User: The target is a DUF3861 domain-containing protein from Methylophaga, possibly a single domain of it.

Target sequence: MNKPMRVTLQPVINQDSNIYSVSPISFYIDEQDELFLLAERLQQRGDFNAESAASFALGLKLLSDVMAEKKHKAIFSDFQPFFSHFLDLIKQAHQQEIVSHCG

Starting nanobody, numbered sequentially along the chain: QVQLQESGGGLVQSGGSLRLSCAASRNIIRFIAVGWYRQAPGNQRELVASIKTNGGTSYVDSVKGRFTISRDIAENTVYLQMNSLNPEDTAVYYCKGDDKLFNNVSVYWGKGTQVTVSS

Modelled complex:
């Protein structure tokens, strides 16, 4: 069995915090190491803090999984070239910041 | 832009040993896999050995027990120790790095280093 990670979406009930009528939504994702490595990679770019890197990494992983599963649907197949290009940009270091700090 | 540079090739007698190095300009842990390939004149480039991010290694059958792939993460370098060389191992050896993000793969090749094994 792979090392799955369970993701739970739990509504936060504000000043009516004693009301837990909304059931949490849980689902599993595979490739746990891929997610954490991506979050670290995003932070190393220099334009994400730890919290935004983690949330963005999760979003990218979830979107990528749906795109792979539903690749036969036109909305996703039409989007694939743009998503691929975006991932290429993510792979690159944040060049402006690196050049500025070489002094 | 990631650059890979091979070194350590040369001329060696049959039965001899060589150690190839593949130095990366950036952190090699970023590659899902780093591999050594070889190409003799007139032939297709073939995989020889690979090492994954988790440290797992694999080899083509013709080099098992003779070649060892390893890495030094701190030095951003992957090595190929080649023992018991024979003339059939003569080829240009290339380092390949696979930078994969989901299904998006960027492939990087070094320029190659010549290995010549004399009889």
């Amino acid at each position: 069995m792979n090392k799955p990670m369970r993701v739970t979406l739990q509504p936060v009930i504000n000043q009516d915090s004693n009301i837990y009528s909304v059931s949490p939504i849980s689902f599993y994702i595979d490739e746990q190491d891929e997610l954490f490595l991506l979050a670290e990679r995003l932070q190393q770019r220099g334009d994400f803090n730890a919290e935004s890197a983690a949330s963005f990494a999760l979003g990218l992983k979830l979107l990528s999984d749906v795109m792979a599963e539903k690749k036969h649907k036109a909305i996703f197949s039409d989007f694939q070239p743009f998503f691929s290009h975006f991932l290429d940009l993510i792979k690159q270091a944040h060049q402006q910041e690196i050049v500025s700090h070489c002094g | 832009q990631v650059q890979l540079q091979e070194s350590g090739g040369g001329l060696v007698q049959s039965g001899g040993s060589l150690r190839l190095s593949c130095a990366a300009s950036r952190n090699i842990i970023r590659f899902i896999a780093v591999g050594w390939y070889r190409q003799a004149p007139g032939n297709q480039r073939e995989l020889v050995a690979s090492i994954k991010t988790n440290g797992g290694t694999s080899y083509v059958d013709s080099v098992k027990g003779r070649f060892t792939i390893s890495r030094d993460i701190a030095e951003n370098t992957v090595y190929l120790q080649m023992n018991s060389l024979n003339p059939e191992d003569t080829a240009v050896y290339y380092c390949k790095g696979d930078d994969k993000l989901f299904n998006n793969v960027s492939v990087y090749w070094g320029k190659g280093t010549q290995v010549t094994v004399s009889s």

Model: All structures and effects here come from comparing computed models, not from measurements.

User: The first trial is F102R in the nanobody's CDR3. The starting design cannot be placed reliably on the target, so F102 has no known partners. What happens to binding?

Model: It is predicted to go down. An aromatic ring gives way to a positive charge, but the placement remains uncertain, so no contact explains the loss.

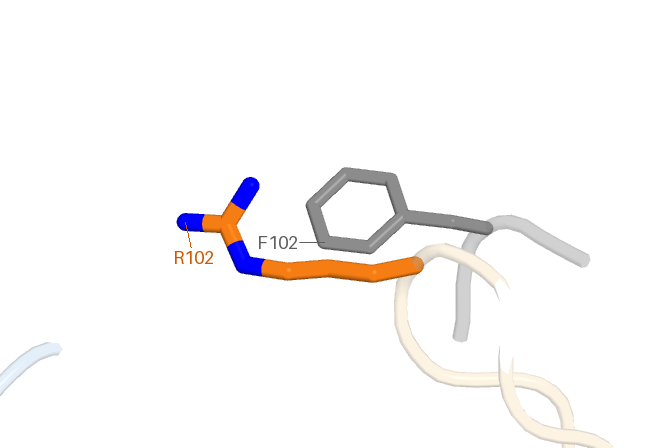
F102R, with no target residue near enough to draw; close-ups show old side chains in gray, new ones in orange and target residues in blue. The close-ups each come from a single predicted structure, whose polar contacts are dashed; the text goes by what most predictions agree on, which may be fewer bonds.

User: Is it correct to say that S106H, at another CDR3 position without defined contacts, outperforms the starting design?

Model: No, it is predicted to underperform. Histidine is bulkier than serine, though whether that matters here is unclear.

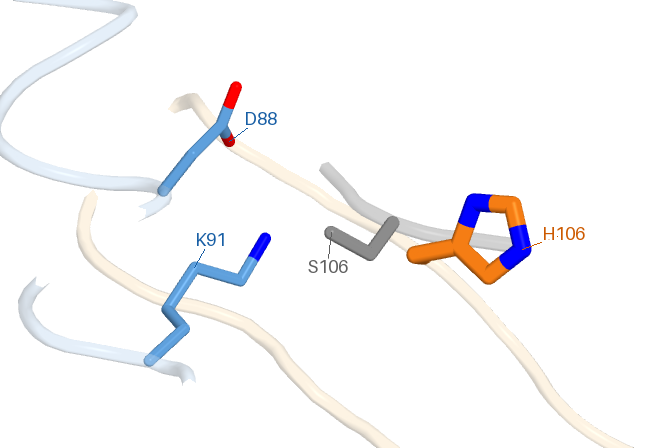
S106H with the target's D88 and K91.

User: Any binding benefit from R30K+D99E, in CDR1 and CDR3? Neither original residue has an established partner.

Model: None; the pair is a predicted liability. Both charges are preserved, no dependable complex emerges, and this trial cannot separate the two mutations.

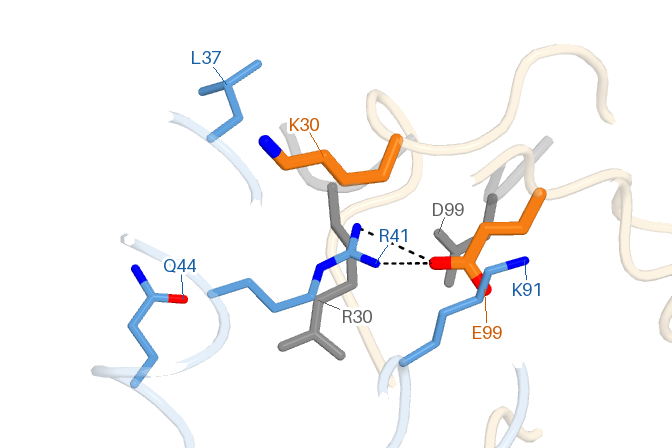
R30K+D99E with the target's L37, R41, Q44 and K91.

User: What happens with S106L, which makes that small polar residue hydrophobic?

Model: Predicted binding drops. Leucine lacks serine's hydrogen-bonding hydroxyl, but the model is too uncertain to tie the drop to that.

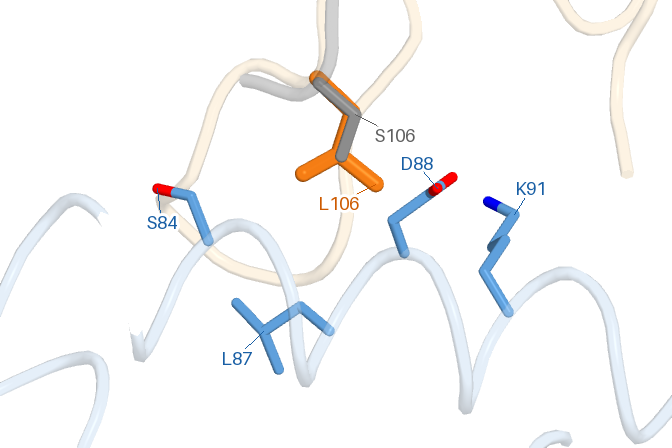
S106L with the target's S84, L87, D88 and K91.

User: Does F102I+S106G outperform the starting design?

Model: No, it is expected to do worse. The ring and the hydroxyl disappear together, and with no trustworthy contacts, neither can be singled out.

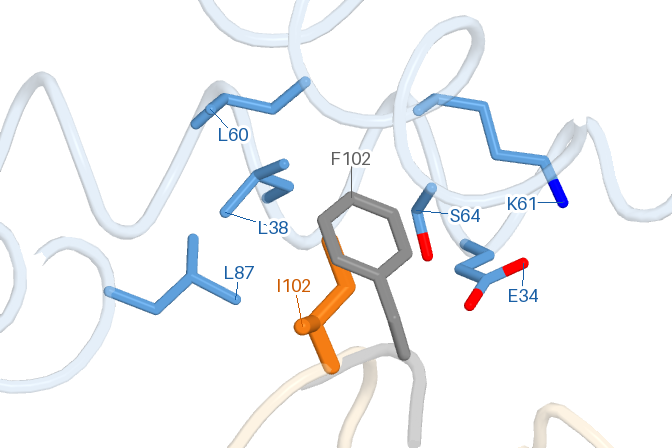
F102I with the target's E34, L38, L60, K61, S64 and L87.

User: Any benefit from R30A+F102L, which removes a CDR1 charge and trades the ring for a branched chain?

Model: No predicted benefit, and no harm. The nanobody still has no clear position, and the two effects could be small or could cancel.

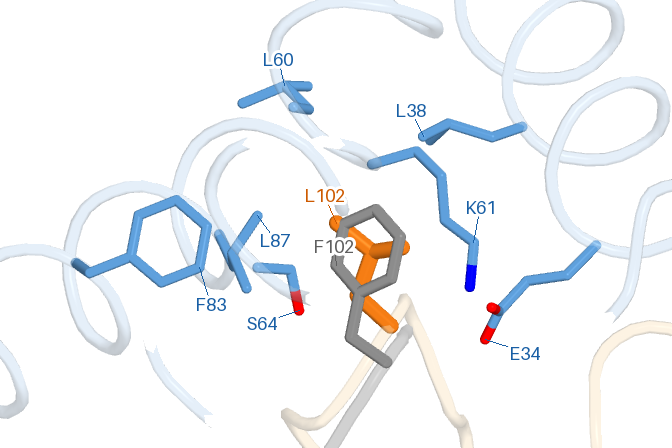
F102L with the target's E34, L38, L60, K61, S64, F83 and L87.

User: N104 in CDR3 also lacks defined contacts. What happens in the N104L variant?

Model: Binding is predicted to fall. Leucine is similar in size but has no polar amide; the model offers no firm explanation.

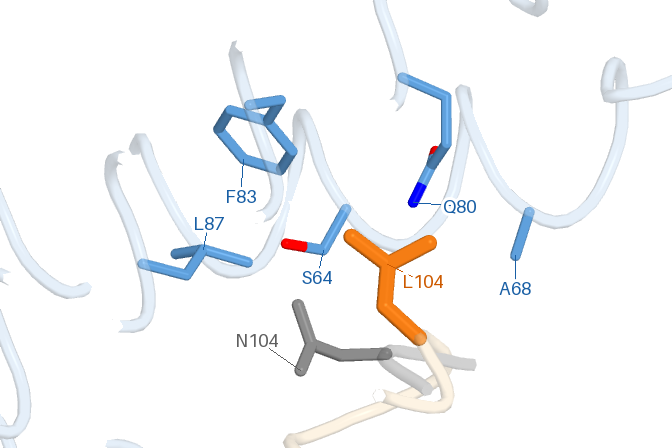
N104L with the target's S64, A68, Q80, F83 and L87.

User: Does N104D, which keeps asparagine's shape, outperform the starting design?

Model: No, it also falls short in the prediction. Both replacements lose the amide's ability to donate hydrogen bonds, which may matter, though no contacts confirm it.

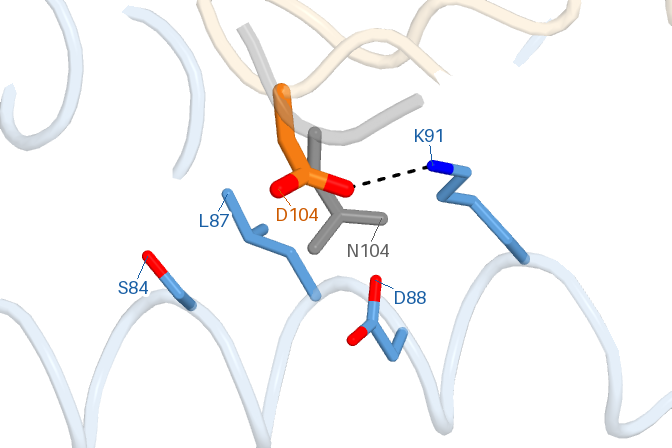
N104D with the target's S84, L87, D88 and K91.

User: Any benefit from L101M+N103S, at two more CDR3 residues with no assigned partners?

Model: Yes, a predicted benefit, and this becomes the best design so far. The nanobody now settles onto the target's helices. Its M101 nestles against the target's L38, R41, L87, I90 and K91, while S103 only grazes Q80. Flexible methionine plausibly suits this patch of hydrophobic residues and long side-chain stems, but either mutation could be responsible.

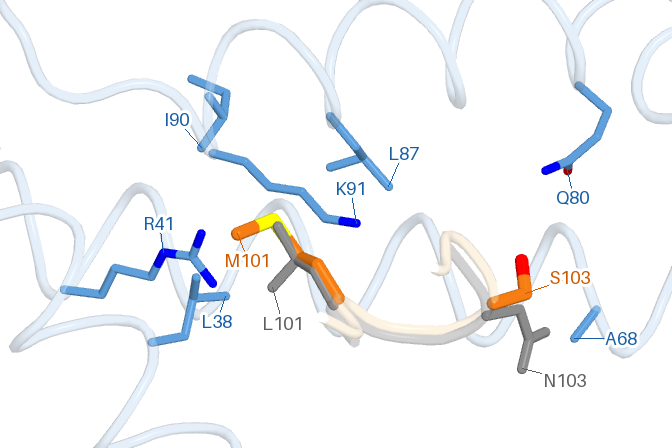
L101M+N103S with the target's L38, R41, A68, Q80, L87, I90 and K91.

User: In that design, the nanobody's F102 rests against the target's E34, L38, L60, K61, S64 and L87. What happens with F102H?

Model: Predicted binding falls sharply, and the defined arrangement is lost. Histidine is smaller and more polar, so it probably suits this leucine-lined site poorly.

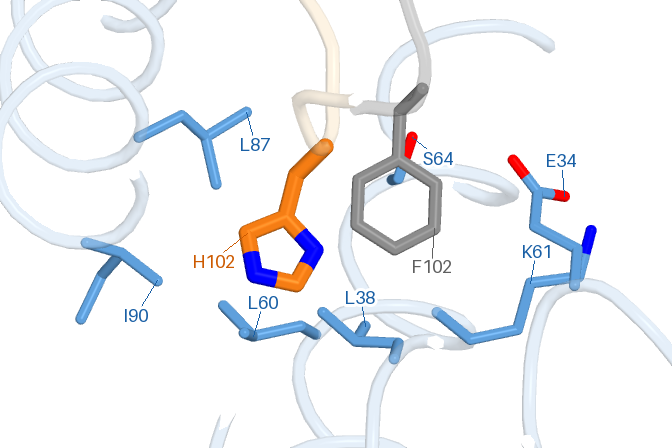
F102H with the target's E34, L38, L60, K61, S64, L87 and I90.

User: The nanobody's S106 hydrogen-bonds to the target's K91. Does F102V+S106A, changing both it and the ring, outperform the best design so far?

Model: No, it is predicted to do far worse, with no reliable placement. Valine may underfill the ring's site, and alanine cannot make serine's bond. Their shares of the loss are unknown.

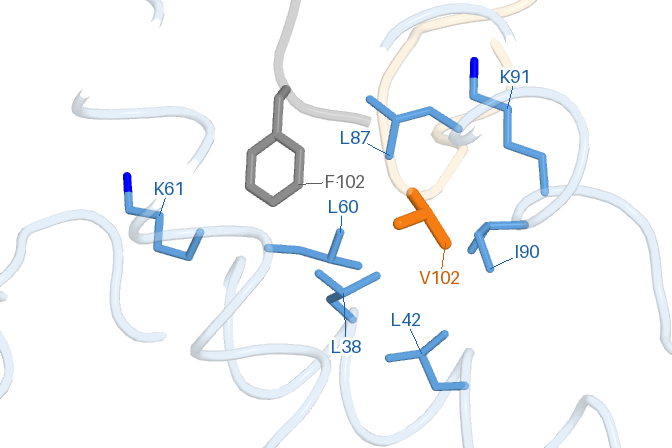
F102V with the target's L38, L42, L60, K61, L87, I90 and K91.

User: The nanobody's N104 now hydrogen-bonds to the target's S84, through both side chain and backbone, and to D88 and K91. It also leans on L87, and its own backbone bonds to K91. Any benefit from N104V?

Model: None; it is a predicted liability, and the complex becomes uncertain. This polar site seems to need an amide that both donates and accepts hydrogen bonds, which fits the earlier leucine and aspartate results.

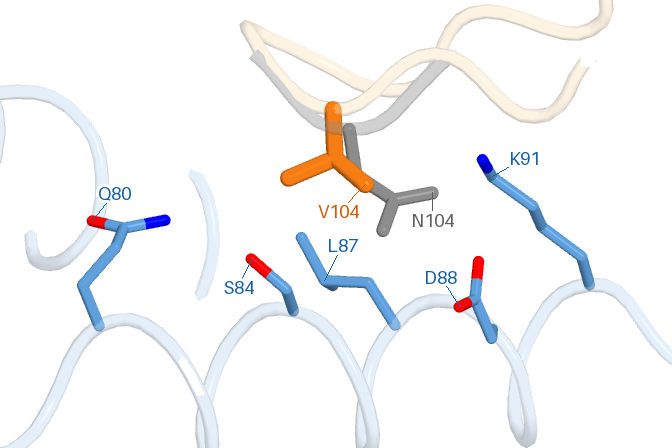
N104V with the target's Q80, S84, L87, D88 and K91.

User: What happens with S106G alone, at the serine that bonds to the target's K91?

Model: Binding is expected to weaken, and the model no longer settles on a position. Glycine removes the hydroxyl and may loosen the loop. With histidine and leucine also unfavorable, a small polar residue seems preferred.

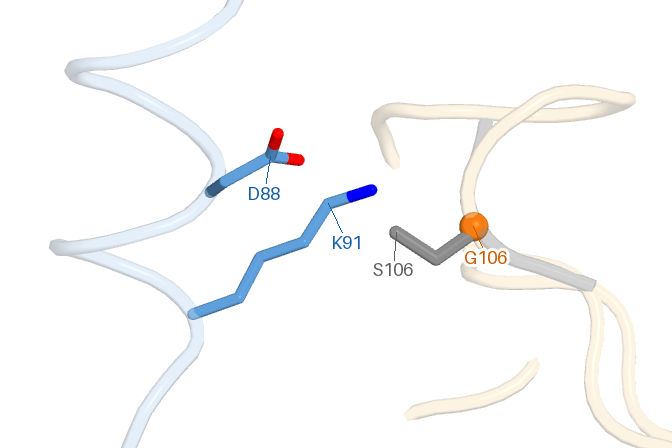
S106G with the target's D88 and K91.

User: The nanobody's D99 forms a salt bridge with the target's R41, and meets K91 through packing and a backbone hydrogen bond. Does D99Y+N104K, which also replaces the amide bonded to S84, D88 and K91, outperform the best design so far?

Model: No, it is predicted to be much worse, with no dependable contacts. Tyrosine cannot form the salt bridge, and lysine may bring a positive charge near K91. Either could account for the loss.

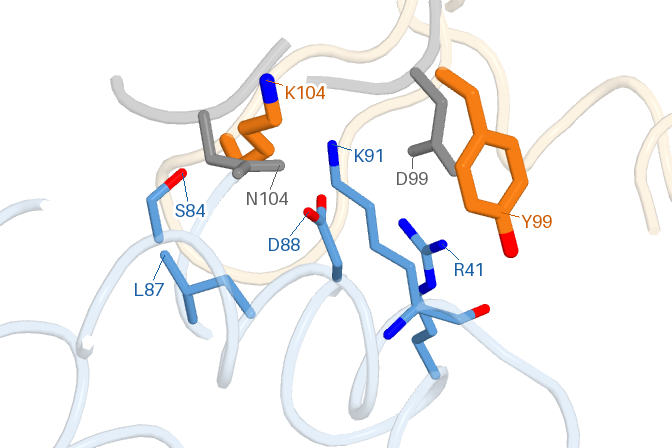
D99Y+N104K with the target's R41, S84, L87, D88 and K91.

User: K100 in CDR3 only brushes the target's K91. Any benefit from K100Y?

Model: None; the model counts it a liability and no longer places the nanobody reliably. So slight an original contact does not explain this, although a bulky ring might disturb the loop.

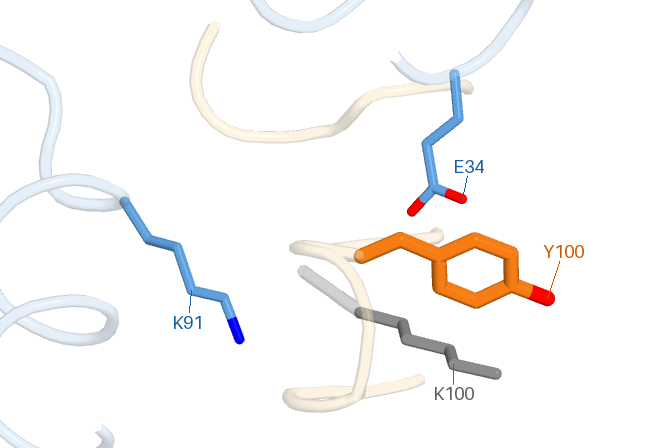
K100Y with the target's E34 and K91.

User: R30 in CDR1 lies against the target's R41, putting like charges close together. What happens with R30K alone?

Model: Predicted binding rises sharply, making this the best design so far, with L101M+N103S retained. K30 lies against the target's L37 and E40 and forms a salt bridge with E40. The nanobody's F31 also gains contact with L37 and E40, and its R26 gains a hydrogen bond to the backbone of K91.

Exchanging repulsion for attraction probably helps CDR1 settle. The earlier R30K+D99E and R30A+F102L variants showed no gain, but both changed a second position and lacked L101M+N103S.

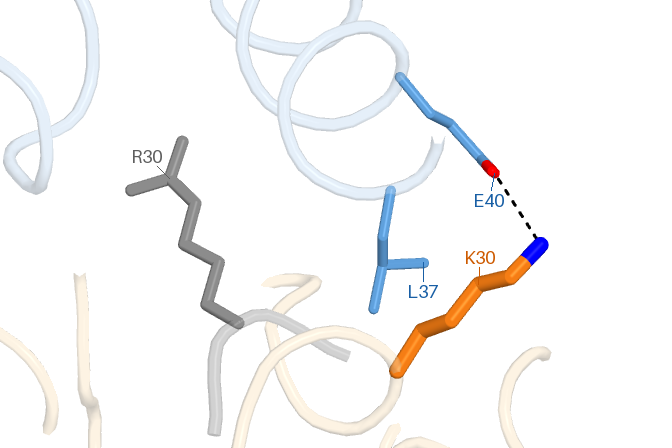
R30K with the target's L37 and E40.

User: Besides that bond to the target's K91 backbone, R26 in CDR1 rests on loop residues Q92 and A93. Does R26K outperform the best design so far?

Model: No, it is predicted to be far worse. K26 keeps no lasting contact with the target. Since the charge is unchanged, arginine's reach and broad hydrogen-bonding tip are probably what count.

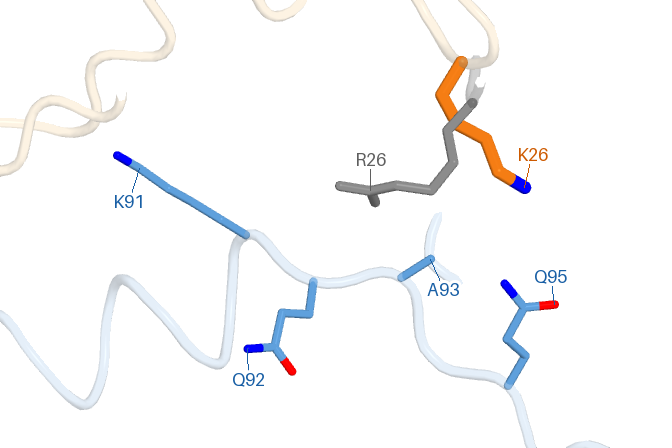
R26K with the target's K91, Q92, A93 and Q95.

User: The nanobody's D99 still pairs with the target's R41 and contacts K91. Any benefit from D99E?

Model: None; it is a large predicted liability, and the placement becomes unreliable. Glutamate's extra carbon may keep the salt bridge and the backbone bond from forming together. That could also explain why R30K+D99E fared poorly.

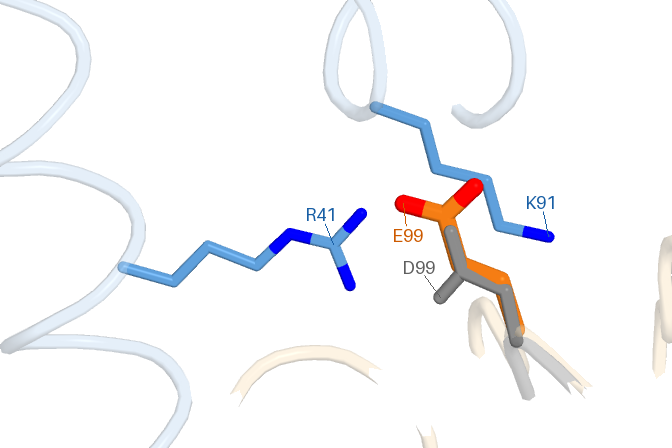
D99E with the target's R41 and K91.

User: Which design is best overall?

Model: R30K+L101M+N103S, which is predicted to bind far better than the start, with a moderately confident interface.

Final sequence: QVQLQESGGGLVQSGGSLRLSCAASRNIIKFIAVGWYRQAPGNQRELVASIKTNGGTSYVDSVKGRFTISRDIAENTVYLQMNSLNPEDTAVYYCKGDDKMFSNVSVYWGKGTQVTVSS

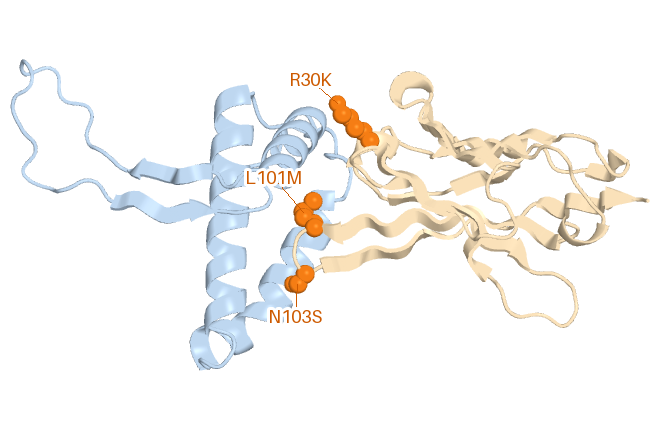
The whole final complex, with the target pale blue, the nanobody pale orange and the side chains that differ from the start as orange spheres.

User: What does this target want from a binder?

Model: The predictions favor a hydrophobic CDR3 core surrounded by closely fitted polar contacts. The nanobody's M101 and F102 cover the target's L38, L60, L87 and I90, with a flexible chain at 101 and a large nonpolar ring at 102. Around them, they favor a short acid at 99 for the target's R41, an amide at 104 for S84, D88 and K91, and a small hydroxyl at 106 for K91. In the final model S103 hydrogen-bonds to Q80, though its contribution is never separated from that of M101.

In CDR1, the predictions favor lysine at 30 to pair with the target's E40, and arginine at 26 for the K91 backbone. F31 lies across L37, E40, R41 and Q44, but no trial varies it.

They disfavor polar or charged residues at 102, losing the amide at 104 or the serine at 106, tyrosine at 100, and a positive charge crowding the target's R41. Matching charge alone is not enough: both R26K and D99E preserve it and carry large predicted costs.